# Reshaping a minibinder against a nucleoside-diphosphate kinase

The surface covered by this binder combined a patch of hydrophobic side chains, several arginines around it, and a long loop leading into a short strand. It belonged to the nucleoside-diphosphate kinase of Roseitalea porphyridii.

Target sequence: MTTYLAGCPMTATDMRICEALRDQLSGTGSALLPLLEDKIDSAVLVADDRIDPRVVTLNSRVLFGVDDEPPQTRILVRSAFRHGLIGLTLPITAPRGLALLGLRRGQRYAFGEHGTTRTIFVEDVPFQPQARRFMRDVEPARDEPAPIVDLEAARNARRTGDRSRTGTTCRSS

The binder was a 73-residue miniprotein with four strands and a helix.

Starting sequence: SKRLVLQVIYGDFNVNVFYFKDEEGDDALLFAIYDKKTGKTYEIELLLLYSMANIQGAADQAENIVEAIKEQQ

A model of the two together, with the target as the first chain:
């Protein structure tokens, strides 16, 4: 059974954001609330660095289809605020975005959208940032000049399934 | 209030990555993308996940965003 996943796997971060969204929408009559309650009620917490790379998390890039519509690829984000990229991102404040959260590659999920029951299908998760790297957290904020990374050089230096460090900052200002 | 923390060169794209605290007080990154071929610019704000709180993790996300933009073109 390809859809036998137990519960909705969620990182602690994603769960906190879902709970915050529920609190914001509580009492407003939002049509998103039944779906949000379903995600929260079915959630199974997984450590950020141990979540399966095929599970959709915030910041994941997801290839998905809804019913018979052509497949789409979107980056899953917390909210639509301040994005200028129509068609690139999909916020969890939209029914499709919330429906995707916690689904695994190959999973189907029925959800409500504008009064209609839809089925969403996750075809692939080409990028899921939580499981790709098991590196220690490092605060990026600095007073030093920002490093420059040339990704072609970084890609050439990489090993499959390894941490990658290139140090190819060769542009000086 | 935004601070430039990383610049990424990837094909015909230049990406500036800025760190900031969002309205909720959470750490976030703004990816400002410039397509040298078309002259178009793009911006995306993402929650800063701990797995991305390093140079390579942020660069990987920038690559992923650029690939998504290329797919739309």
């Amino acid at each position: 059974m390809t859809t036998y996943l137990a519960g909705c796997p969620m990182t602690a971060t994603d769960m906190r954001i879902c709970e915050a969204l529920r609190d914001q929408l509580s009492g407003t009559g939002s049509a998103l609330l039944p779906l949000l309650e379903d995600k929260i009620d079915s959630a199974v917490l997984v450590a950020d660095d141990r979540i399966d790379p095929r599970v959709v998390t915030l910041n994941s890039r997801v290839l998905f289809g809804v019913d018979d519509e052509p497949p789409q690829t979107r980056i899953l984000v917390r909210s639509a605020f301040r994005h200028g990229l129509i068609g690139l991102t999909l916020p969890i404040t939209a029914p499709r975005g919330l429906a995707l959260l916690g689904l695994r590659r190959g999973q189907r999920y029925a959800f409500g959208e504008h009064g209609t029951t839809r089925t969403i299908f996750v075809e692939d998760v080409p990028f899921q940032p939580q499981a790709r790297r098991f590196m220690r957290d490092v605060e990026p904020a600095r007073d030093e000049p920002a490093p420059i990374v040339d990704l072609e050089a970084a890609r050439n230096a990489r090993r499959t399934g390894d941490r990658s460090r290139t140090g190819t900052t060769c542009r000086s200002s | 209030s935004k601070r430039l923390v990383l610049q990424v060169i990837y094909g015909d794209f230049n990406v500036n990555v800025f760190y900031f605290k969002d309205e909720e007080g959470d750490d976030a990154l703004l990816f400002a993308i410039y397509d040298k071929k078309t002259g178009k610019t793009y911006e995306i704000e993402l929650l800063l996940l701990y797995s991305m709180a390093n140079i390579q993790g942020a660069a990987d996300q920038a690559e992923n965003i650029v690939e998504a933009i290329k797919e739309q073109q």

All structures and binding effects described here were predicted by computation, and none was measured. In each round, a script made one or more substitutions in the baseline, meaning the best design so far.

At the start, the binder's first strand paired with the target's backbone from P147 to L151. Its fourth strand lay across target I75, V77 and N59, while its helix reached target L88, F127 and L151.

## Round 1: R3Y/D22P/L47M

R3Y/D22P/L47M was computed to be unfavorable and was dropped. D22P removed a salt bridge to target R78, and binder M47 also lost touch with that arginine while staying against target I17. R3Y gave up only glancing contacts. Loosening the hold on R78 may have mattered, as may placing proline in a strand, but the effects were not separated.

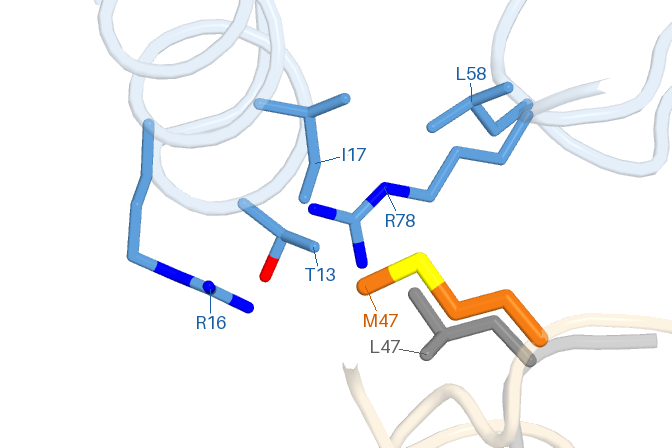
L47M is shown with the old side chain in gray, the new one in orange, and target T13, R16, I17, L58 and R78 in blue. These views use one predicted model apiece and draw its polar contacts as dashes; the description keeps to bonds found in a majority of the models.

## Round 2: E45N/A53G/A68G

E45N/A53G/A68G was predicted to be tolerated, with no gain, so the baseline stood. E45N erased a salt bridge to target R82, A53G removed faint loop contacts, and A68G weakened packing against target R61 and L88. The salt bridge therefore appeared dispensable, at least in this combination.

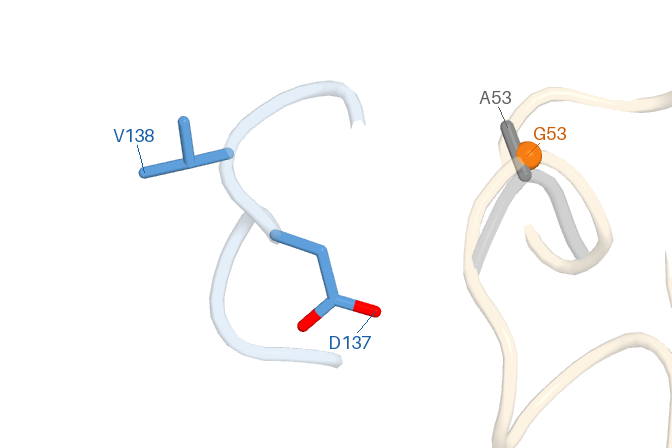
A53G is shown beside target D137 and V138.

## Round 3: I65Y

I65Y was predicted to destabilize the complex severely and was rejected. Both side chains reached from the binder's helix to target I75, so the contacts alone did not explain the loss. One plausible reading is that a bulky ring with a polar tip fitted poorly in a space suited to isoleucine.

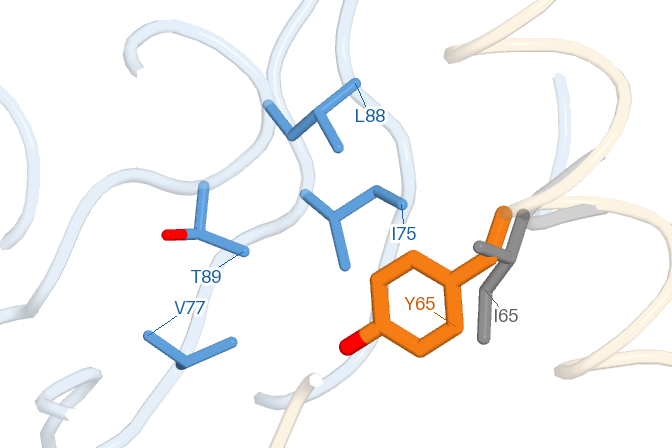
I65Y is shown among target I75, V77, L88 and T89.

## Round 4: A68Y

With A68Y, predicted affinity decreased, and alanine stayed. Tyrosine kept this helix position's contacts with target R61 and L88, added T73 and I75, and hydrogen-bonded to the T73 backbone. However, binder I65 lost target I75, and binder D26 lost its salt bridge to target R16. The ring may have won its contacts at the expense of the surrounding fit.

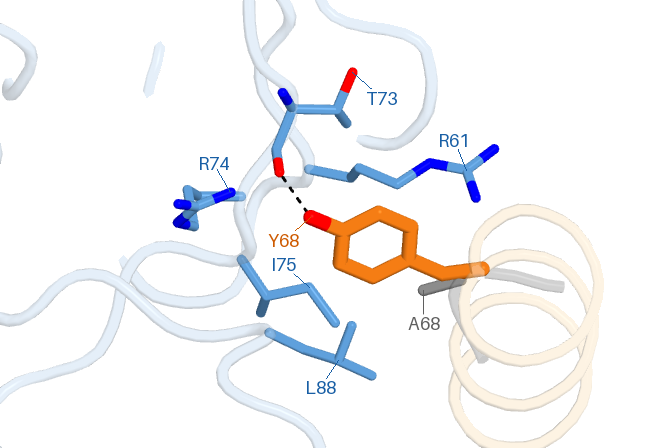
A68Y is shown with target R61, T73, R74, I75 and L88.

## Round 5: A59I

A59I was computed to be neutral and was not kept. On the binder's helix, isoleucine settled against target V149 and L151, which alanine had only grazed. Meanwhile, binder L6 lost its packing with target V149, as did binder Y10 with target R155, suggesting an even trade.

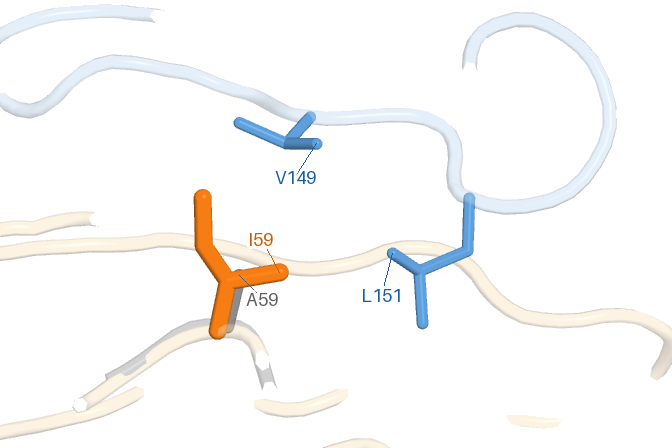
A59I is shown next to target V149 and L151.

## Round 6: L47V

L47V was predicted to stabilize the complex and entered the baseline. Like leucine, valine rested against target I17 and R78 and made a backbone hydrogen bond to target N59. The unchanged contacts offered no explanation, though a shorter side chain may have been easier to accommodate at this end of the fourth strand.

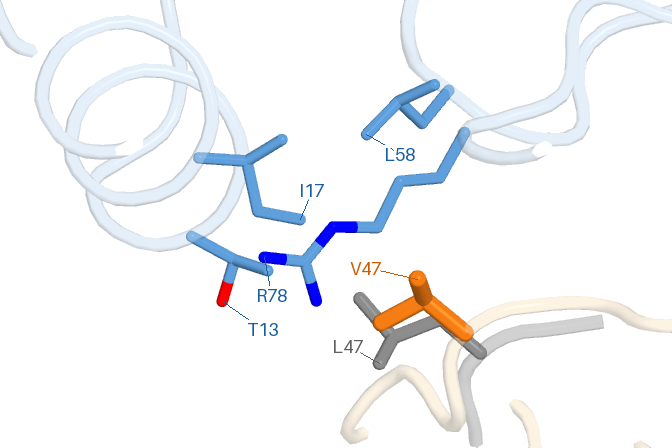
L47V is shown with target T13, I17, L58 and R78.

## Round 7: V5I/T41S/A59V/A68L

V5I/T41S/A59V/A68L left predicted affinity about level, and none of it was adopted here. Binder L68 turned light contacts into packing across target R61, T73, R74, I75 and L88, and binder V59 leaned on target V149. Binder I5 stayed marginal and S41 lay off the interface. Fuller packing did not by itself ensure a better prediction.

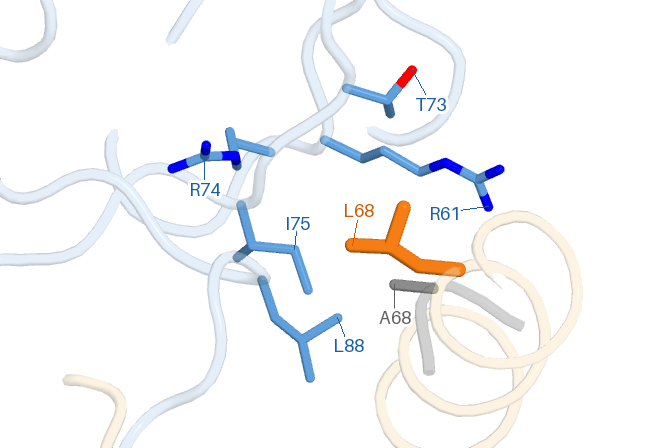
A68L is shown among target R61, T73, R74, I75 and L88.

## Round 8: L46I

L46I was predicted to be strongly damaging and was discarded. From the fourth strand, leucine had touched target N59 and V77. Isoleucine lost V77, and nearby binder I44 lost target I75, despite new contacts in the adjoining binder loop. Moving the side chain's branch closer to the backbone probably spoiled a close fit with the hydrophobic patch.

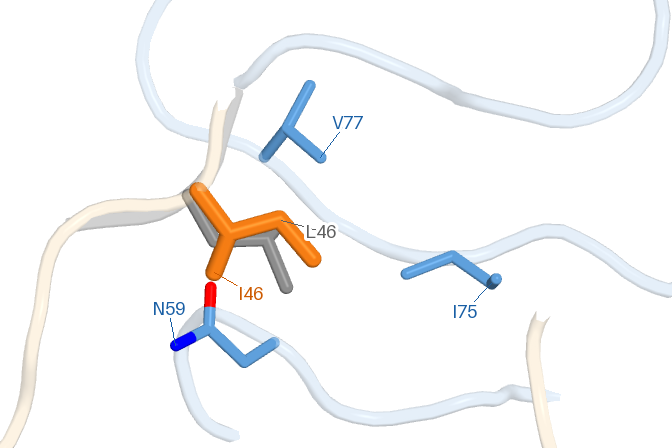
L46I is shown beside target N59, I75 and V77.

## Round 9: Y50P/Q61M/A68L

Y50P/Q61M/A68L was computed to be favorable, and all three substitutions were carried forward. Binder M61 kept glutamine's contact with target F127 and also reached I75. Binder L68 spread over target T73, R74, I75 and L88, while P50, like the tyrosine before it, only skimmed target D48.

More nonpolar surface around I75 was a plausible cause. Still, A68L had also appeared in a neutral combination, and no single substitution could take the credit.

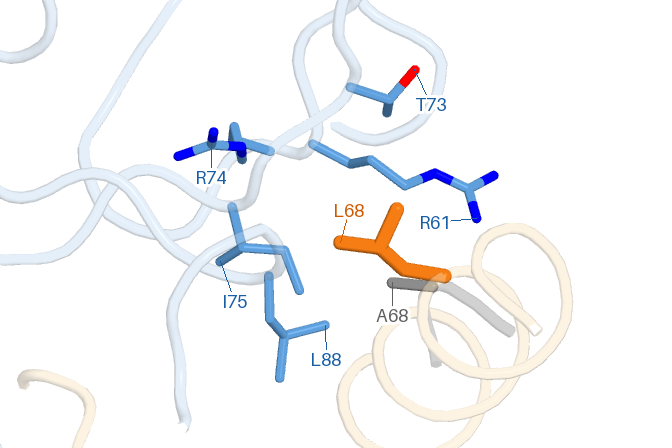
A68L is shown facing target R61, T73, R74, I75 and L88.

## Round 10: V5I/Y19R/E45L/A59V

With V5I/Y19R/E45L/A59V, predicted affinity increased, giving a new baseline. On the second strand, binder R19 formed a salt bridge with target E139, which tyrosine had hardly reached. Binder I5 added E139 to its contact with target P140. Binder L45 offered target F81 a nonpolar partner in place of glutamate, and binder V59 closed onto target V149 and L151.

V5I and A59V had been part of the neutral set in round 7. That hinted at a role for Y19R or E45L, although the background had since changed.

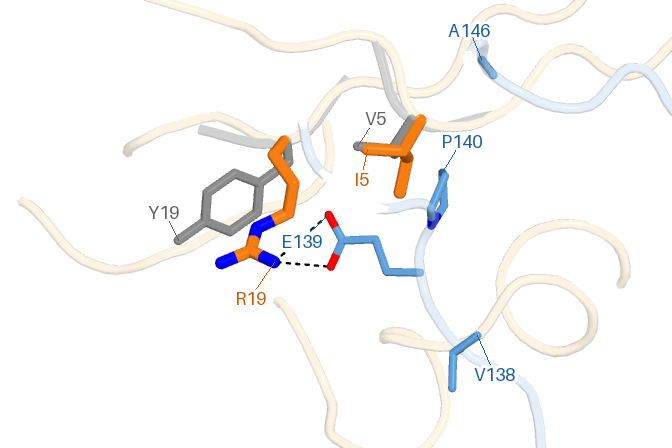
V5I and Y19R are shown with target V138, E139, P140 and A146.

## Round 11: V47T

V47T was predicted to be tolerated without benefit, so valine remained. Threonine, similar in shape but polar, retained the contact with target I17 and the backbone hydrogen bond to target N59 while losing R78. The position apparently did not require a wholly hydrophobic side chain.

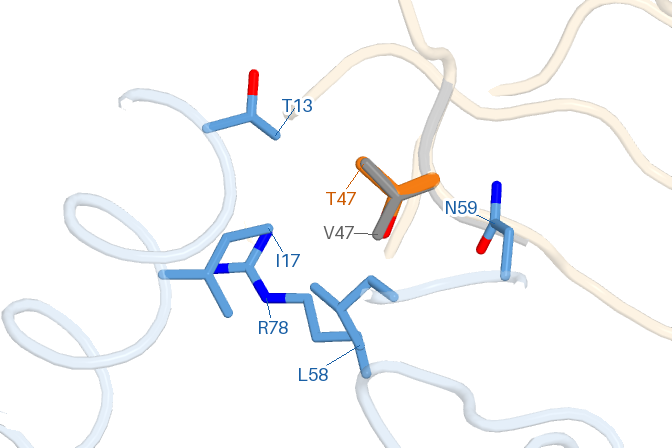
V47T is shown near target T13, I17, L58, N59 and R78.

## Round 12: I9L

I9L made little difference to predicted affinity and was set aside. On the first strand, either isomer lay against target I148 and D150 and hydrogen-bonded through its backbone to V149 and L151. Strand pairing relies on main-chain atoms, which may explain the indifference to branching.

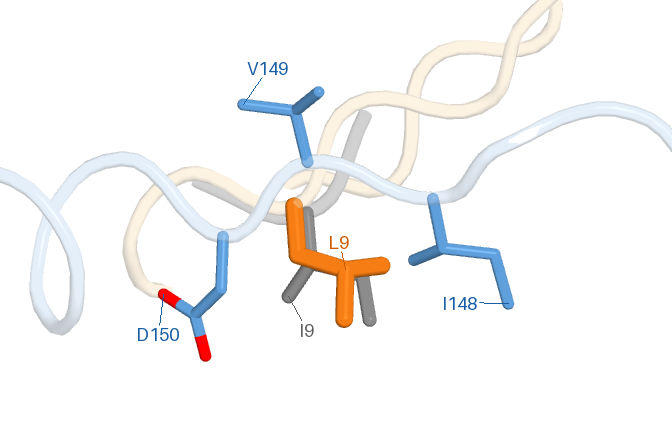
I9L is shown alongside target I148, V149 and D150.

## Round 13: V8T/L68P/E71K

V8T/L68P/E71K was predicted to destabilize the complex and was rejected. Binder P68 surrendered leucine's broad packing and touched only target R61, while E71K broke the salt bridge to that arginine. Binder T8 still met target L151, but binder Q72 lost its hydrogen bond to the target G87 backbone. Proline may have disturbed the helix, though its effect was not isolated from the other changes.

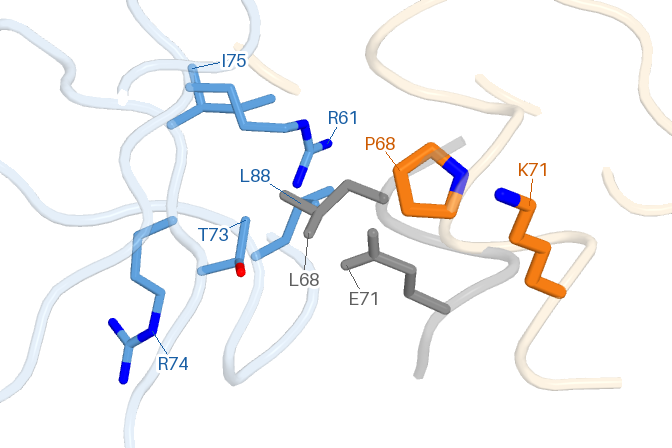
L68P and E71K are shown with target R61, T73, R74, I75 and L88.

## Round 14: I9Q/I55L/E67R

I9Q/I55L/E67R was computed to be neutral, leaving the baseline in place. Binder Q9 lost target D150 but preserved the strand pairing, again suggesting that the backbone mattered most there. Binder L55 kept target P147 and lost D137, while E67R put a positive charge near target R155 with no evident net cost to the set.

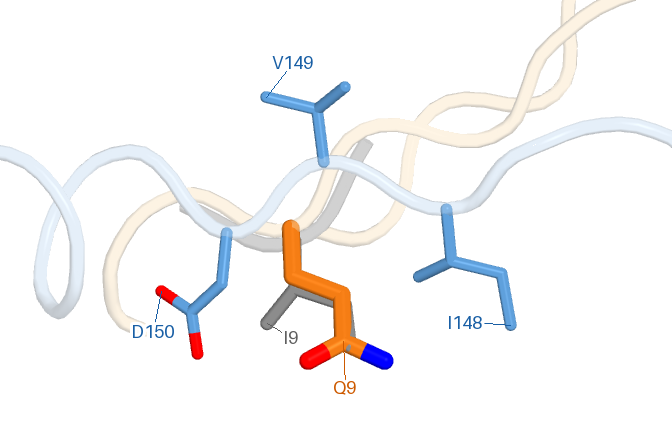
I9Q is shown beside target I148, V149 and D150.

## Round 15: E43P/N54K/L68I

E43P/N54K/L68I was predicted to be tolerated but was not retained. E43P exchanged a salt bridge to target R82 for contact with F81. Binder K54 shifted along the target loop from M135 to F134 and R136, keeping D137. Binder I68 still covered target T73, I75 and L88, so either aliphatic isomer seemed able to serve there.

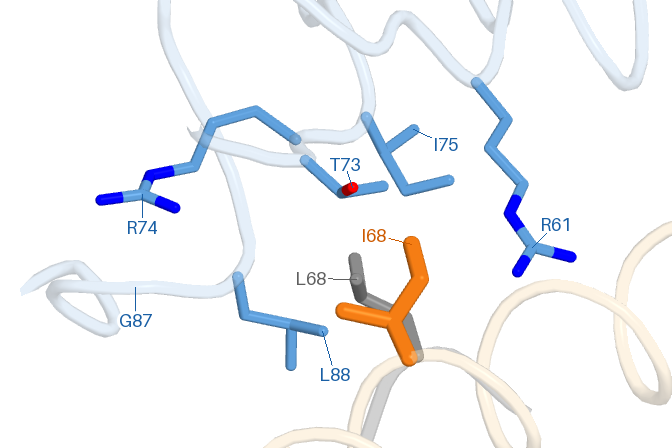
L68I is shown among target R61, T73, R74, I75, G87 and L88.

## Round 16: L4F/N54S/D60R

After L4F/N54S/D60R, predicted affinity was essentially unchanged, and the baseline held. Reversing the charge at binder position 60 removed a salt bridge to target R132 but preserved contact with F127. Binder F4 met target A146 as leucine had, and binder S54 largely withdrew from the target loop. Those lost interactions appeared to contribute little overall.

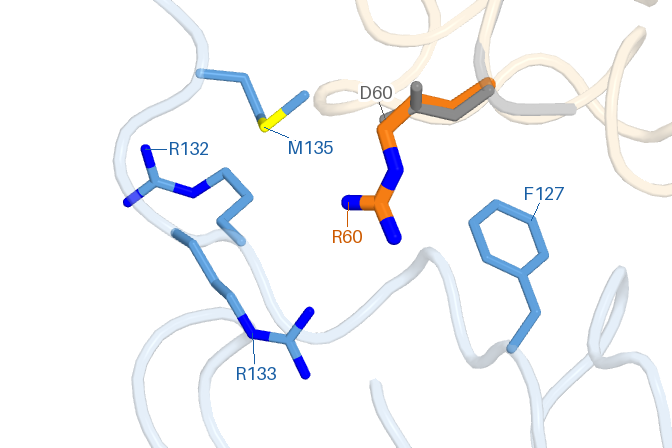
D60R is shown with target F127, R132, R133 and M135.

## Round 17: N64Q

N64Q was computed to be neither favorable nor unfavorable, so asparagine stayed in the helix. The longer amide still hydrogen-bonded to target R61 and touched F127, though it no longer nestled against the arginine. Keeping the same polar group was probably enough.

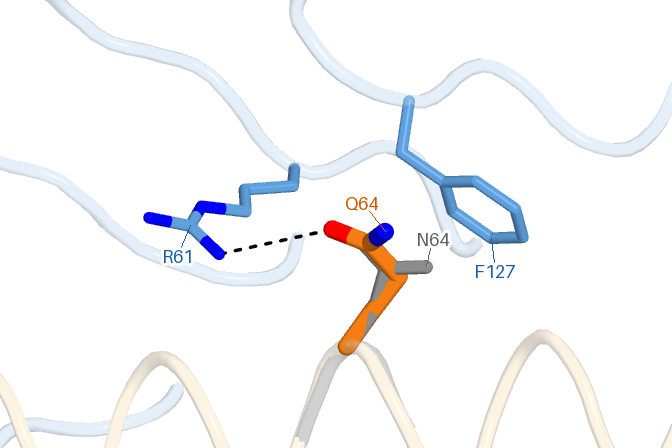
N64Q is shown next to target R61 and F127.

## Round 18: V47S/N54Y/D60L/Q72S

V47S/N54Y/D60L/Q72S was predicted to be tolerated, with no advantage over the baseline. Binder S47 kept only its backbone hydrogen bond to target N59, binder Y54 sat loosely on the target loop, and Q72S removed the hydrogen bond to target G87. Binder L60 replaced a salt bridge with packing against target R132 and F134 while holding F127, which may have offset those losses.

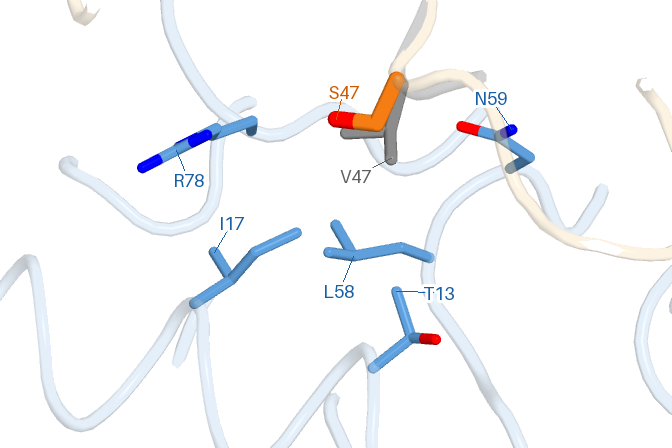
V47S is shown near target T13, I17, L58, N59 and R78.

## The resulting design

The best design was the baseline set in round 10, carrying V5I/Y19R/E45L/L47V/Y50P/A59V/Q61M/A68L. It was computed to be far more favorable than the start, and its interface was predicted with confidence.

Final sequence: SKRLILQVIYGDFNVNVFRFKDEEGDDALLFAIYDKKTGKTYEILLVLLPSMANIQGAVDMAENIVELIKEQQ

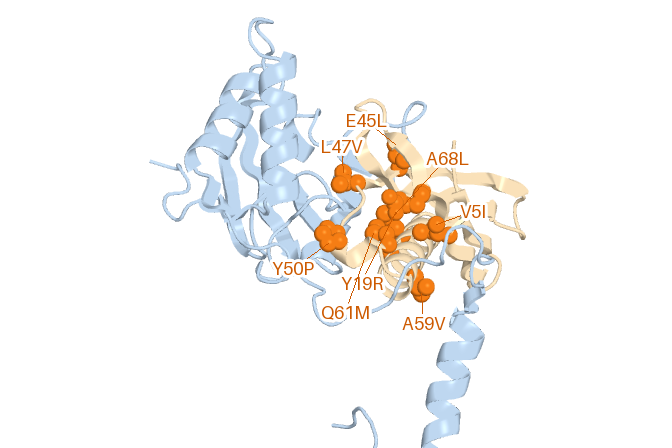
The whole final complex is shown with the target in pale blue, the binder in pale orange, and side chains that differ from the start as orange spheres.

## What this target wants from a binder

The predictions favored well-fitted aliphatic side chains over target I75, V77 and L88. Binder L46 and I65 were the most sensitive positions tested. Nearby, methionine at binder position 61 and leucine at 68 belonged to a favorable combination. At position 47, valine was preferred to leucine and small polar residues were tolerated, with the backbone bond to target N59 always present.

Pairing between the binder's first strand and target P147 to L151 formed the other main part of the modelled interface, with latitude in the side chain at position 9. The predictions also favored, as a group, binder R19 opposite target E139, I5 by target P140, L45 on target F81, and V59 against target V149 and L151.

Salt bridges to target R82 and R132 looked expendable, whereas those from binder D22 to target R78 and binder E71 to target R61 were lost only in unfavorable combinations and seemed safer to keep. The predictions argued most clearly against isoleucine at binder position 46 and tyrosine at 65 or 68, and more tentatively against proline at 22 or 68.